# Designing a minibinder against SecB

The target is the preprotein translocase subunit SecB from Bacteroidota.

Target sequence: MAKIKNKDFNVEMQIRAIELLNSSLNLPANPNTPETNFNFNISIESRADADNKLVFVIVHVEIKNDDHSVVLGTLSVSCIFEIANFEDLIKVDADGKVNIPQHLIETLNIISISTTRGVMFSTFKGTFLHGAVLPIINPKQFKVGSRKVDK

Starting binder: QPPTSFAEFLALLDDDAKEEFRRVDEELESANDPETETYTVTDSDGDRYRVTTTNLGSVLRAIRGRDKRTGEPLLFIRLKQNFNITQKPLPQ

Predicted starting complex, target first:
């Protein structure tokens, strides 16, 4: 178990598995004009199993051309984390409200996206998607959105 | 026995839990509060790019179900977040 400690945040965790779930390539209609600039859609799904102290983080990537008109390829990667102090961090109250420290969400997402970036490079090496690299994302972007209550 | 793969995790879910997982996807499509950040990166060749990331929405839910093998109650938590990432070259 690795220990990650900040101010009021202490997590004991380890990555237990990495899986390539699927990948695809879609050849462009005009292969004579190679893409040099790529855009991405990312969906991150985290699924926690409290009884087993596991969190599954699945990163789905769509790789798009410069004007977003074509999906050039897709990739889905799963990371499985064990969190030894799961019950200290991930809580569900009596109303069903879920409480997860924002720093935990950021940590799991950063590791999972970084892992996905490496798998993406290896998967598309030698293809027209060789130059597609996920940019670094500011961890603040992983804030779980909530609607403010109007006054 | 703890699941050792994503496929084994899915096998624990009863039909009610599977339906609730599907509802999270529908809820995320209706969550419309995008947050955008823009920053500059420099690659190893010295070329500069403007990167824009947009959080298109997030859903966080507790999902209650039962283990299909034992009938014991299970509690799952699902977080789903969608992002769009663009990068544009910058002039020297």
């Amino acid at each position: 178990m690795a220990k990650i400690k900040n101010k009021d945040f202490n997590v004991e965790m380890q990555i237990r598995a990495i899986e390539l779930l699927n990948s695809s390539l879609n050849l462009p209609a005009n292969p004579n004009t190679p893409e040099t600039n790529f855009n991405f859609n990312i969906s991150i799904e985290s699924r926690a199993d409290a009884d087993n102290k596991l969190v599954f983080v699945i990163v789905h990537v769509e790789i798009k051309n410069d004007d977003h008109s074509v999906v050039l390829g897709t990739l889905s990667v799963s990371c499985i984390f064990e969190i030894a102090n799961f019950e200290d961090l991930i809580k569900v109250d009596a109303d069903g409200k879920v409480n997860i420290p924002q720093h935990l969400i950021e940590t799991l997402n950063i590791i999972s996206i970084s892992t996905t970036r490496g798998v993406m490079f290896s998967t598309f090496k030698g293809t027209f998607l060789h130059g597609a690299v996920l940019p670094i994302i500011n961890p603040k972007q992983f804030k779980v959105g909530s609607r403010k209550v109007d006054k | 026995q703890p699941p050792t793969s994503f496929a084994e995790f899915l096998a624990l879910l009863d039909d009610d839990a599977k339906e609730e997982f599907r509802r999270v996807d529908e809820e995320l499509e209706s969550a419309n509060d995008p947050e955008t950040e823009t920053y500059t990166v420099t690659d190893s060749d010295g070329d500069r790019y403007r990167v824009t990331t947009t959080n298109l929405g997030s859903v966080l839910r507790a999902i209650r179900g039962r283990d299909k093998r034992t009938g014991e109650p299970l509690l799952f938590i699902r977080l789903k977040q969608n992002f769009n990432i663009t990068q544009k070259p910058l002039p020297q």

Every structure and binding effect here is computed rather than measured.

## The binder's third strand and its neighbor

Binder F83, in the third strand, pairs its backbone with target I42 and rests against I44, Q141 and F142. Would F83I be a step backward?

No, it is a predicted step forward. Isoleucine keeps the pairing and contact with F142, trading I44 and Q141 for I42. Its branched side chain favors strands and may fit this hydrophobic spot better. F83I enters the working design.

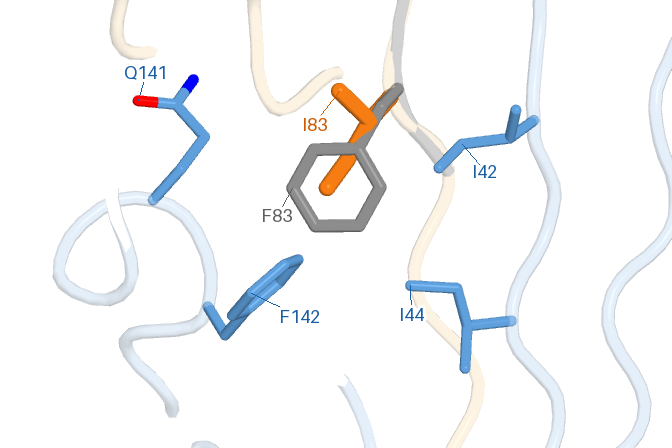
F83I beside target I42, I44, Q141 and F142, with the old side chain gray, the new one orange and target residues blue. In every panel, a dashed line is a polar contact in that particular model; the text follows the consensus of the predictions, so the two can differ.

Binder N55, in the second strand, hydrogen-bonds to the backbone of target Q141. Is N55Y an upgrade?

No, it is a predicted downgrade. Tyrosine leans on Q141 and bonds to the K143 backbone instead, while binder T53 loses part of its hold on Q141. The ring may crowd a spot suited to small polar groups.

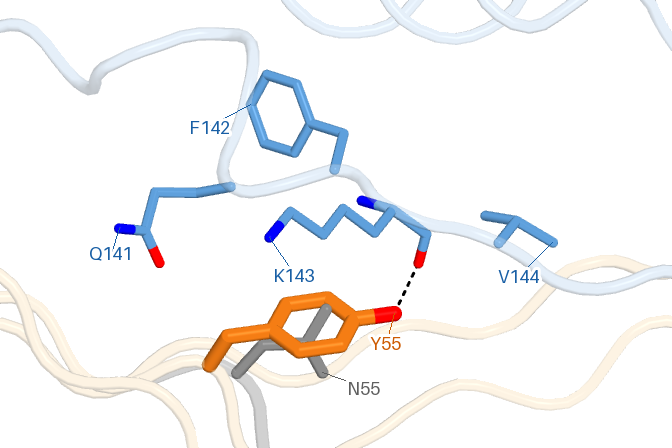
N55Y with target Q141, F142, K143 and V144.

Binder F76 lies against target D49, while binder I85 pairs with target F40 and nestles among F40, I42, P135 and I137. Would we anticipate a fall in predicted binding from F76H/I85E?

Yes, predicted binding is far weaker. Histidine only grazes target A48, and glutamate keeps the pairing but loses side-chain contact with F40 and I42. A charge in that greasy pocket is probably costly, though either mutation could contribute.

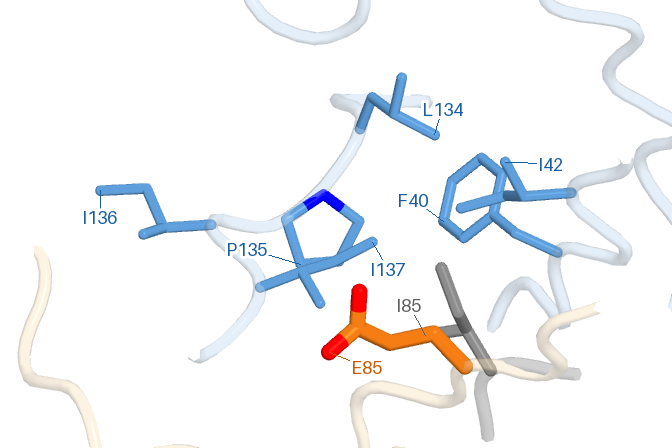
I85E with target F40, I42, P135 and I137.

## Along the target's C-terminal stretch

Binder E35 forms salt bridges with target K143 and R147, and its backbone bonds to Q141. If we introduce E35S, does predicted binding go down?

No, it is predicted to hold steady. Serine hydrogen-bonds to Q141, and the salt bridges vanish. They may be worth little, as is common where water competes for charges. The working design keeps E35.

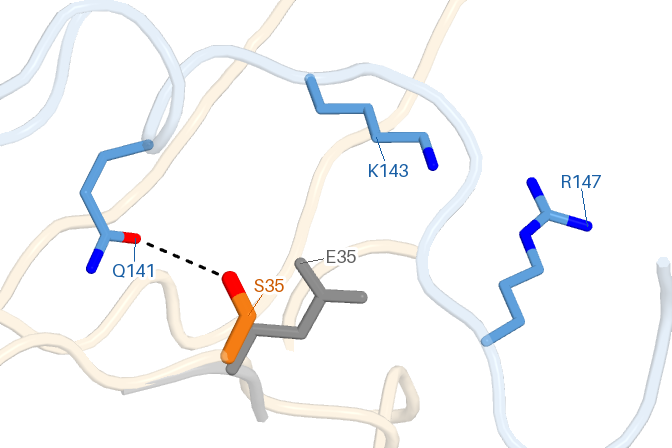
E35S with target Q141, K143 and R147.

Binder Y39 hydrogen-bonds to the backbone of target I136. Can we tell whether Y39F damages the interface?

In the model, binding likely holds. Phenylalanine lacks the hydroxyl for that bond but settles against target P135, perhaps an even exchange. With no gain, Y39 stays.

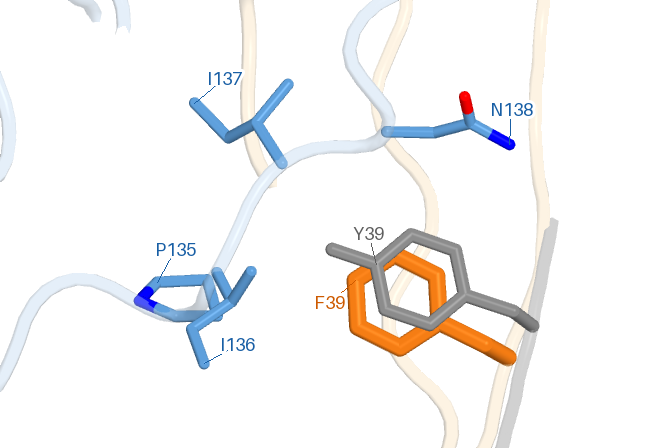
Y39F with target P135, I136, I137 and N138.

Binder L12, in the first helix, brushes target D49, and binder S58, in the second strand, brushes target K143 and V144. Is L12A/S58P predicted to be a weaker or stronger partner?

Weaker, the prediction suggests. Alanine makes no lasting contact, while proline presses against target V144 and R147. Proline removes a backbone hydrogen-bond donor and alanine removes hydrophobic bulk, so either might unsettle the binder's fold despite the added contacts.

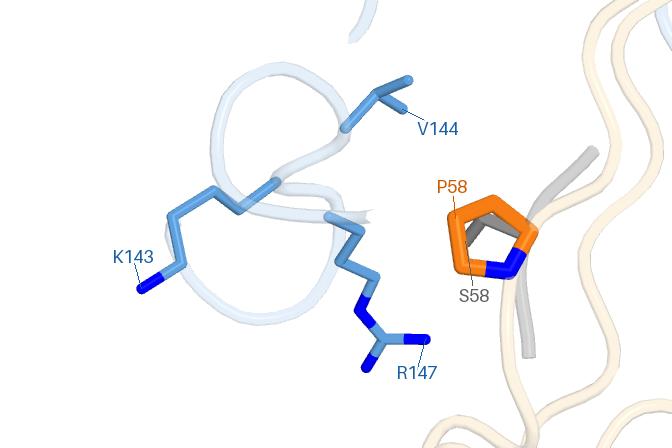
S58P with target K143, V144 and R147.

## Where the strands pair

Binder D33, in a loop, touches and hydrogen-bonds to target R147. Binder R78 forms a salt bridge with target E45 but sits near the positive R47. Would D33E/R78F be a step backward?

No, the model calls it a step forward. E33 has no stable contact, while F78 lies across target E45 and R47, and binder L75 gains backbone pairing with target A50. The ring plausibly covers the nonpolar stems of those charged side chains while removing a repulsion. This step cannot divide the credit, and both mutations join the working design.

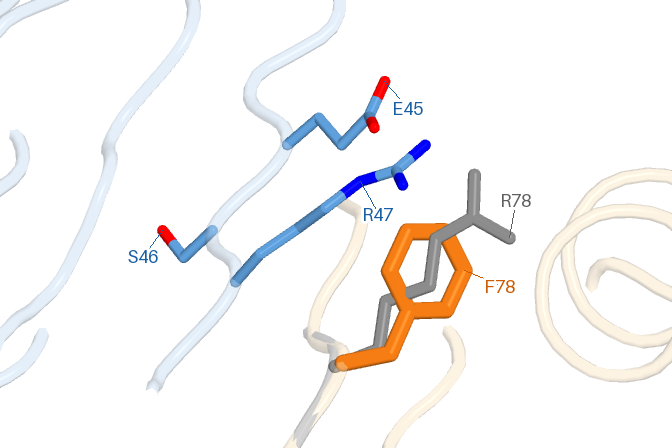
R78F with target E45, S46 and R47.

Binder L75 now bonds through its backbone to target A50 and D51 and rests on A50 and V92. Is L75F an upgrade over the working design?

No, it is a computed downgrade. Phenylalanine retains only the V92 contact, and neighboring binder L74 loses target D51. The ring may be too bulky to let the strands close here.

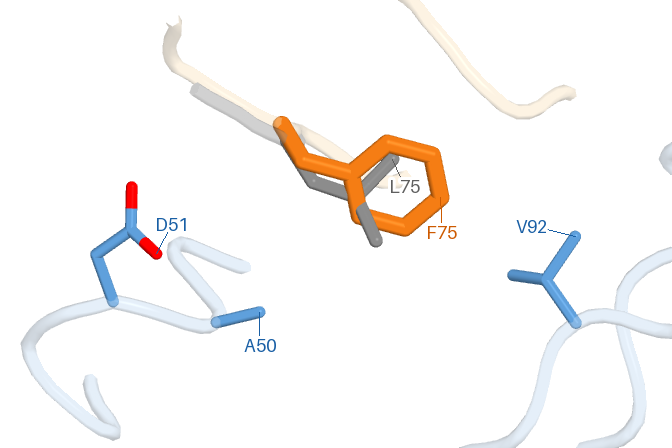
L75F with target A50, D51 and V92.

Binder Q81 pairs with target I44, hydrogen-bonds to N109 and the F142 backbone, and touches F142. Would the Q81F variant be expected to bind less well?

No, it is predicted to bind better. The pairing survives, and the ring fits among target I105, F142, K143 and V144. Filling this largely hydrophobic pocket seems to outweigh the lost side-chain hydrogen bonds. Q81F is carried forward.

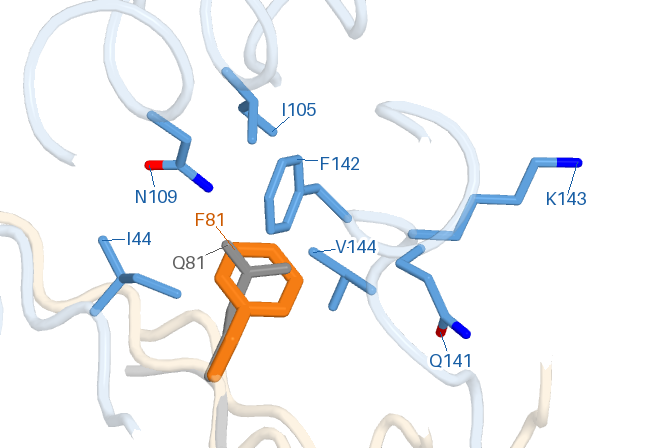
Q81F with target I44, I105, N109, F142, K143 and V144.

## The binder's N-terminal region and central sheet

Binder T4, in the opening loop, skims target A17 and I80, and binder L74 touches target D51. If we introduce T4W/L74N, does modelled binding drop?

No, predicted binding stays level. Tryptophan reaches target R16 and L54, and asparagine bonds to D49 and the D51 backbone. Meanwhile, binder P2 loses target N52 and binder L75 loses its bond to D51, so gains and losses may cancel. Neither mutation is kept.

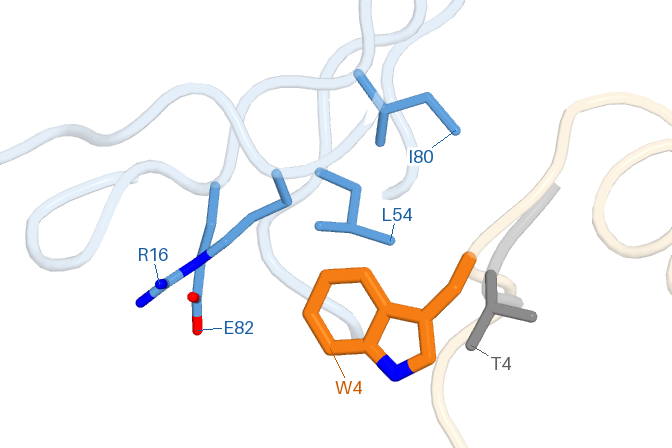
T4W with target R16, L54, I80 and E82.

Binder I77 pairs with target A48 and sits among A48, I90, V92 and V98. Can we tell whether I77Y harms the interface?

Yes, modelled binding suffers badly. Tyrosine keeps those contacts and adds target F86, but binder A62 and L75 lose contact with target V92 and A50, respectively. A larger, polar-tipped ring probably overfills the pocket and displaces its neighbors.

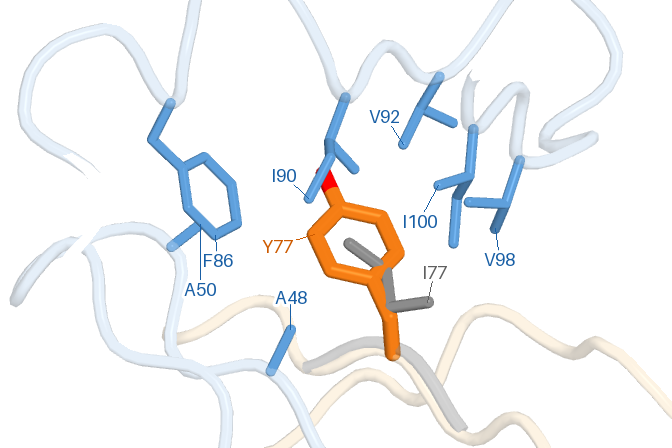
I77Y with target A48, F86, I90, V92 and V98.

Binder P2 touches target N52, and binder F76 still lies against target D49. Is P2I/F76H expected to be a weaker or stronger partner?

Weaker, by the computation. Isoleucine keeps N52, histidine again just skims target A48, and binder L75 loses its pairing with target A50. Both steps containing F76H fare poorly, which casts suspicion on it, but it is never tested alone.

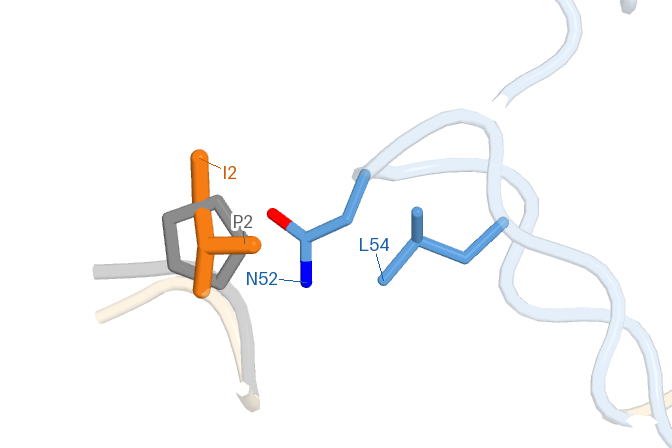
P2I with target N52 and L54.

Binder F6, in the first helix, bonds through its backbone to target E19 and spreads over L21, R47, F56 and I58. Would F6V be a step backward?

Yes, predicted binding worsens. Valine keeps E19, L21 and I58 but loses R47 and F56. It is hydrophobic, yet apparently too short to cover this broad patch.

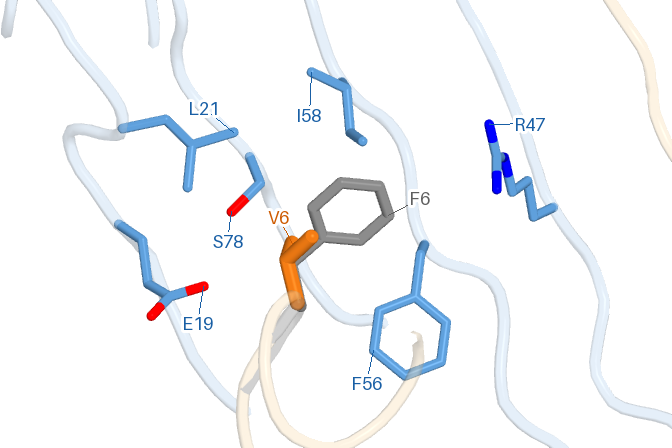
F6V with target E19, L21, R47, F56 and I58.

Binder F78 spans target E45 and R47. Is F78Q an upgrade?

No, the model marks it a downgrade. Glutamine touches and hydrogen-bonds to E45 but leaves R47, and binder K80 loses its salt bridge to E45. Glutamine is also uncharged, so this suggests that the ring contributes more than relief from arginine's repulsion.

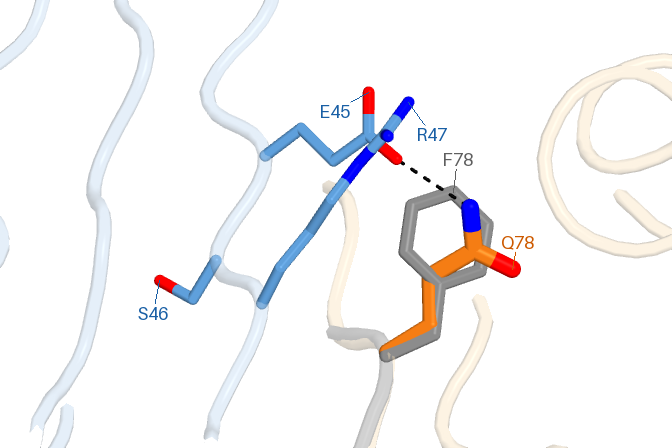
F78Q with target E45, S46 and R47.

Binder S30, in the second helix, has no lasting target contact, and binder R61, in the second strand, only grazes target V98. Would we anticipate lower computed affinity from S30Q/R61Y?

Yes, the computed affinity is much lower. Q30 stays clear of the target and Y61 still only grazes V98. Small losses elsewhere include binder F81's contact with target K143, but the contacts do not explain so large a drop.

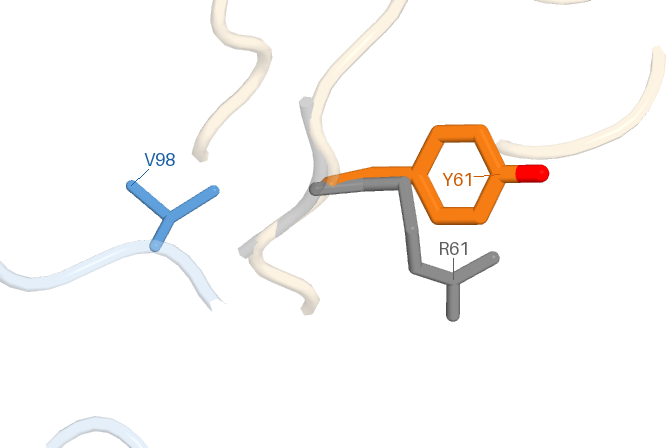
R61Y with target V98.

Binder F6 still covers the patch around target L21, R47, F56 and I58, while binder R64 brushes target V92. If we introduce F6R/R64G, does modelled binding go down?

Yes, it is predicted to drop sharply. R6 leaves the patch and merely skims target E45, G64 has no stable contact, and binder P2 and P3 lose target N52 and L54. Arginine is probably unwelcome on a hydrophobic surface beside R47, though glycine could also loosen the second strand.

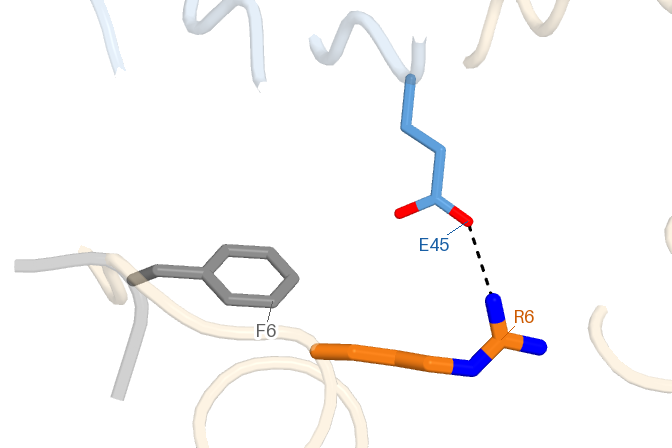
F6R with target E45, the old binder laid onto the new pose.

## What SecB wants from a binder

The best design carries D33E/R78F/Q81F/F83I. It has a confidently modelled interface and is predicted to bind far better than the starting binder.

Final binder: QPPTSFAEFLALLDDDAKEEFRRVDEELESANEPETETYTVTDSDGDRYRVTTTNLGSVLRAIRGRDKRTGEPLLFIFLKFNINITQKPLPQ

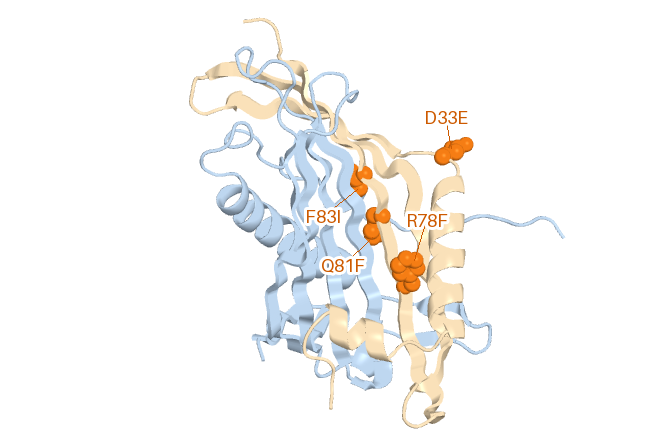
The final complex, with the target pale blue, the binder pale orange and side chains that differ from the start as orange spheres.

The predictions favor a binder strand, from L75 to I85, that pairs with the target from A50 back to F40 and carries hydrophobic side chains sized to each site. They favor phenylalanine at binder 81, by target I105, F142 and V144, and at binder 78, across target E45 and R47. Binder 75, 77 and 83 are predicted to do better with leucine or isoleucine than with the aromatic rings tried. Binder I85 is probably best kept nonpolar, and F76 is worth retaining, though neither is changed alone.

Beyond that strand, the predictions favor a broad hydrophobic ring at binder 6, over target L21, R47, F56 and I58, and a small polar residue at binder 55 for the backbone around target Q141. The salt bridges of binder E35 and the hydroxyl of binder Y39 appear dispensable.

The changes to avoid are those that overfill snug pockets, shrink F6 or put charge on hydrophobic patches, and possibly proline or glycine within the binder's strands. Added contacts alone do not ensure better predicted binding, especially when they come at the expense of neighboring ones.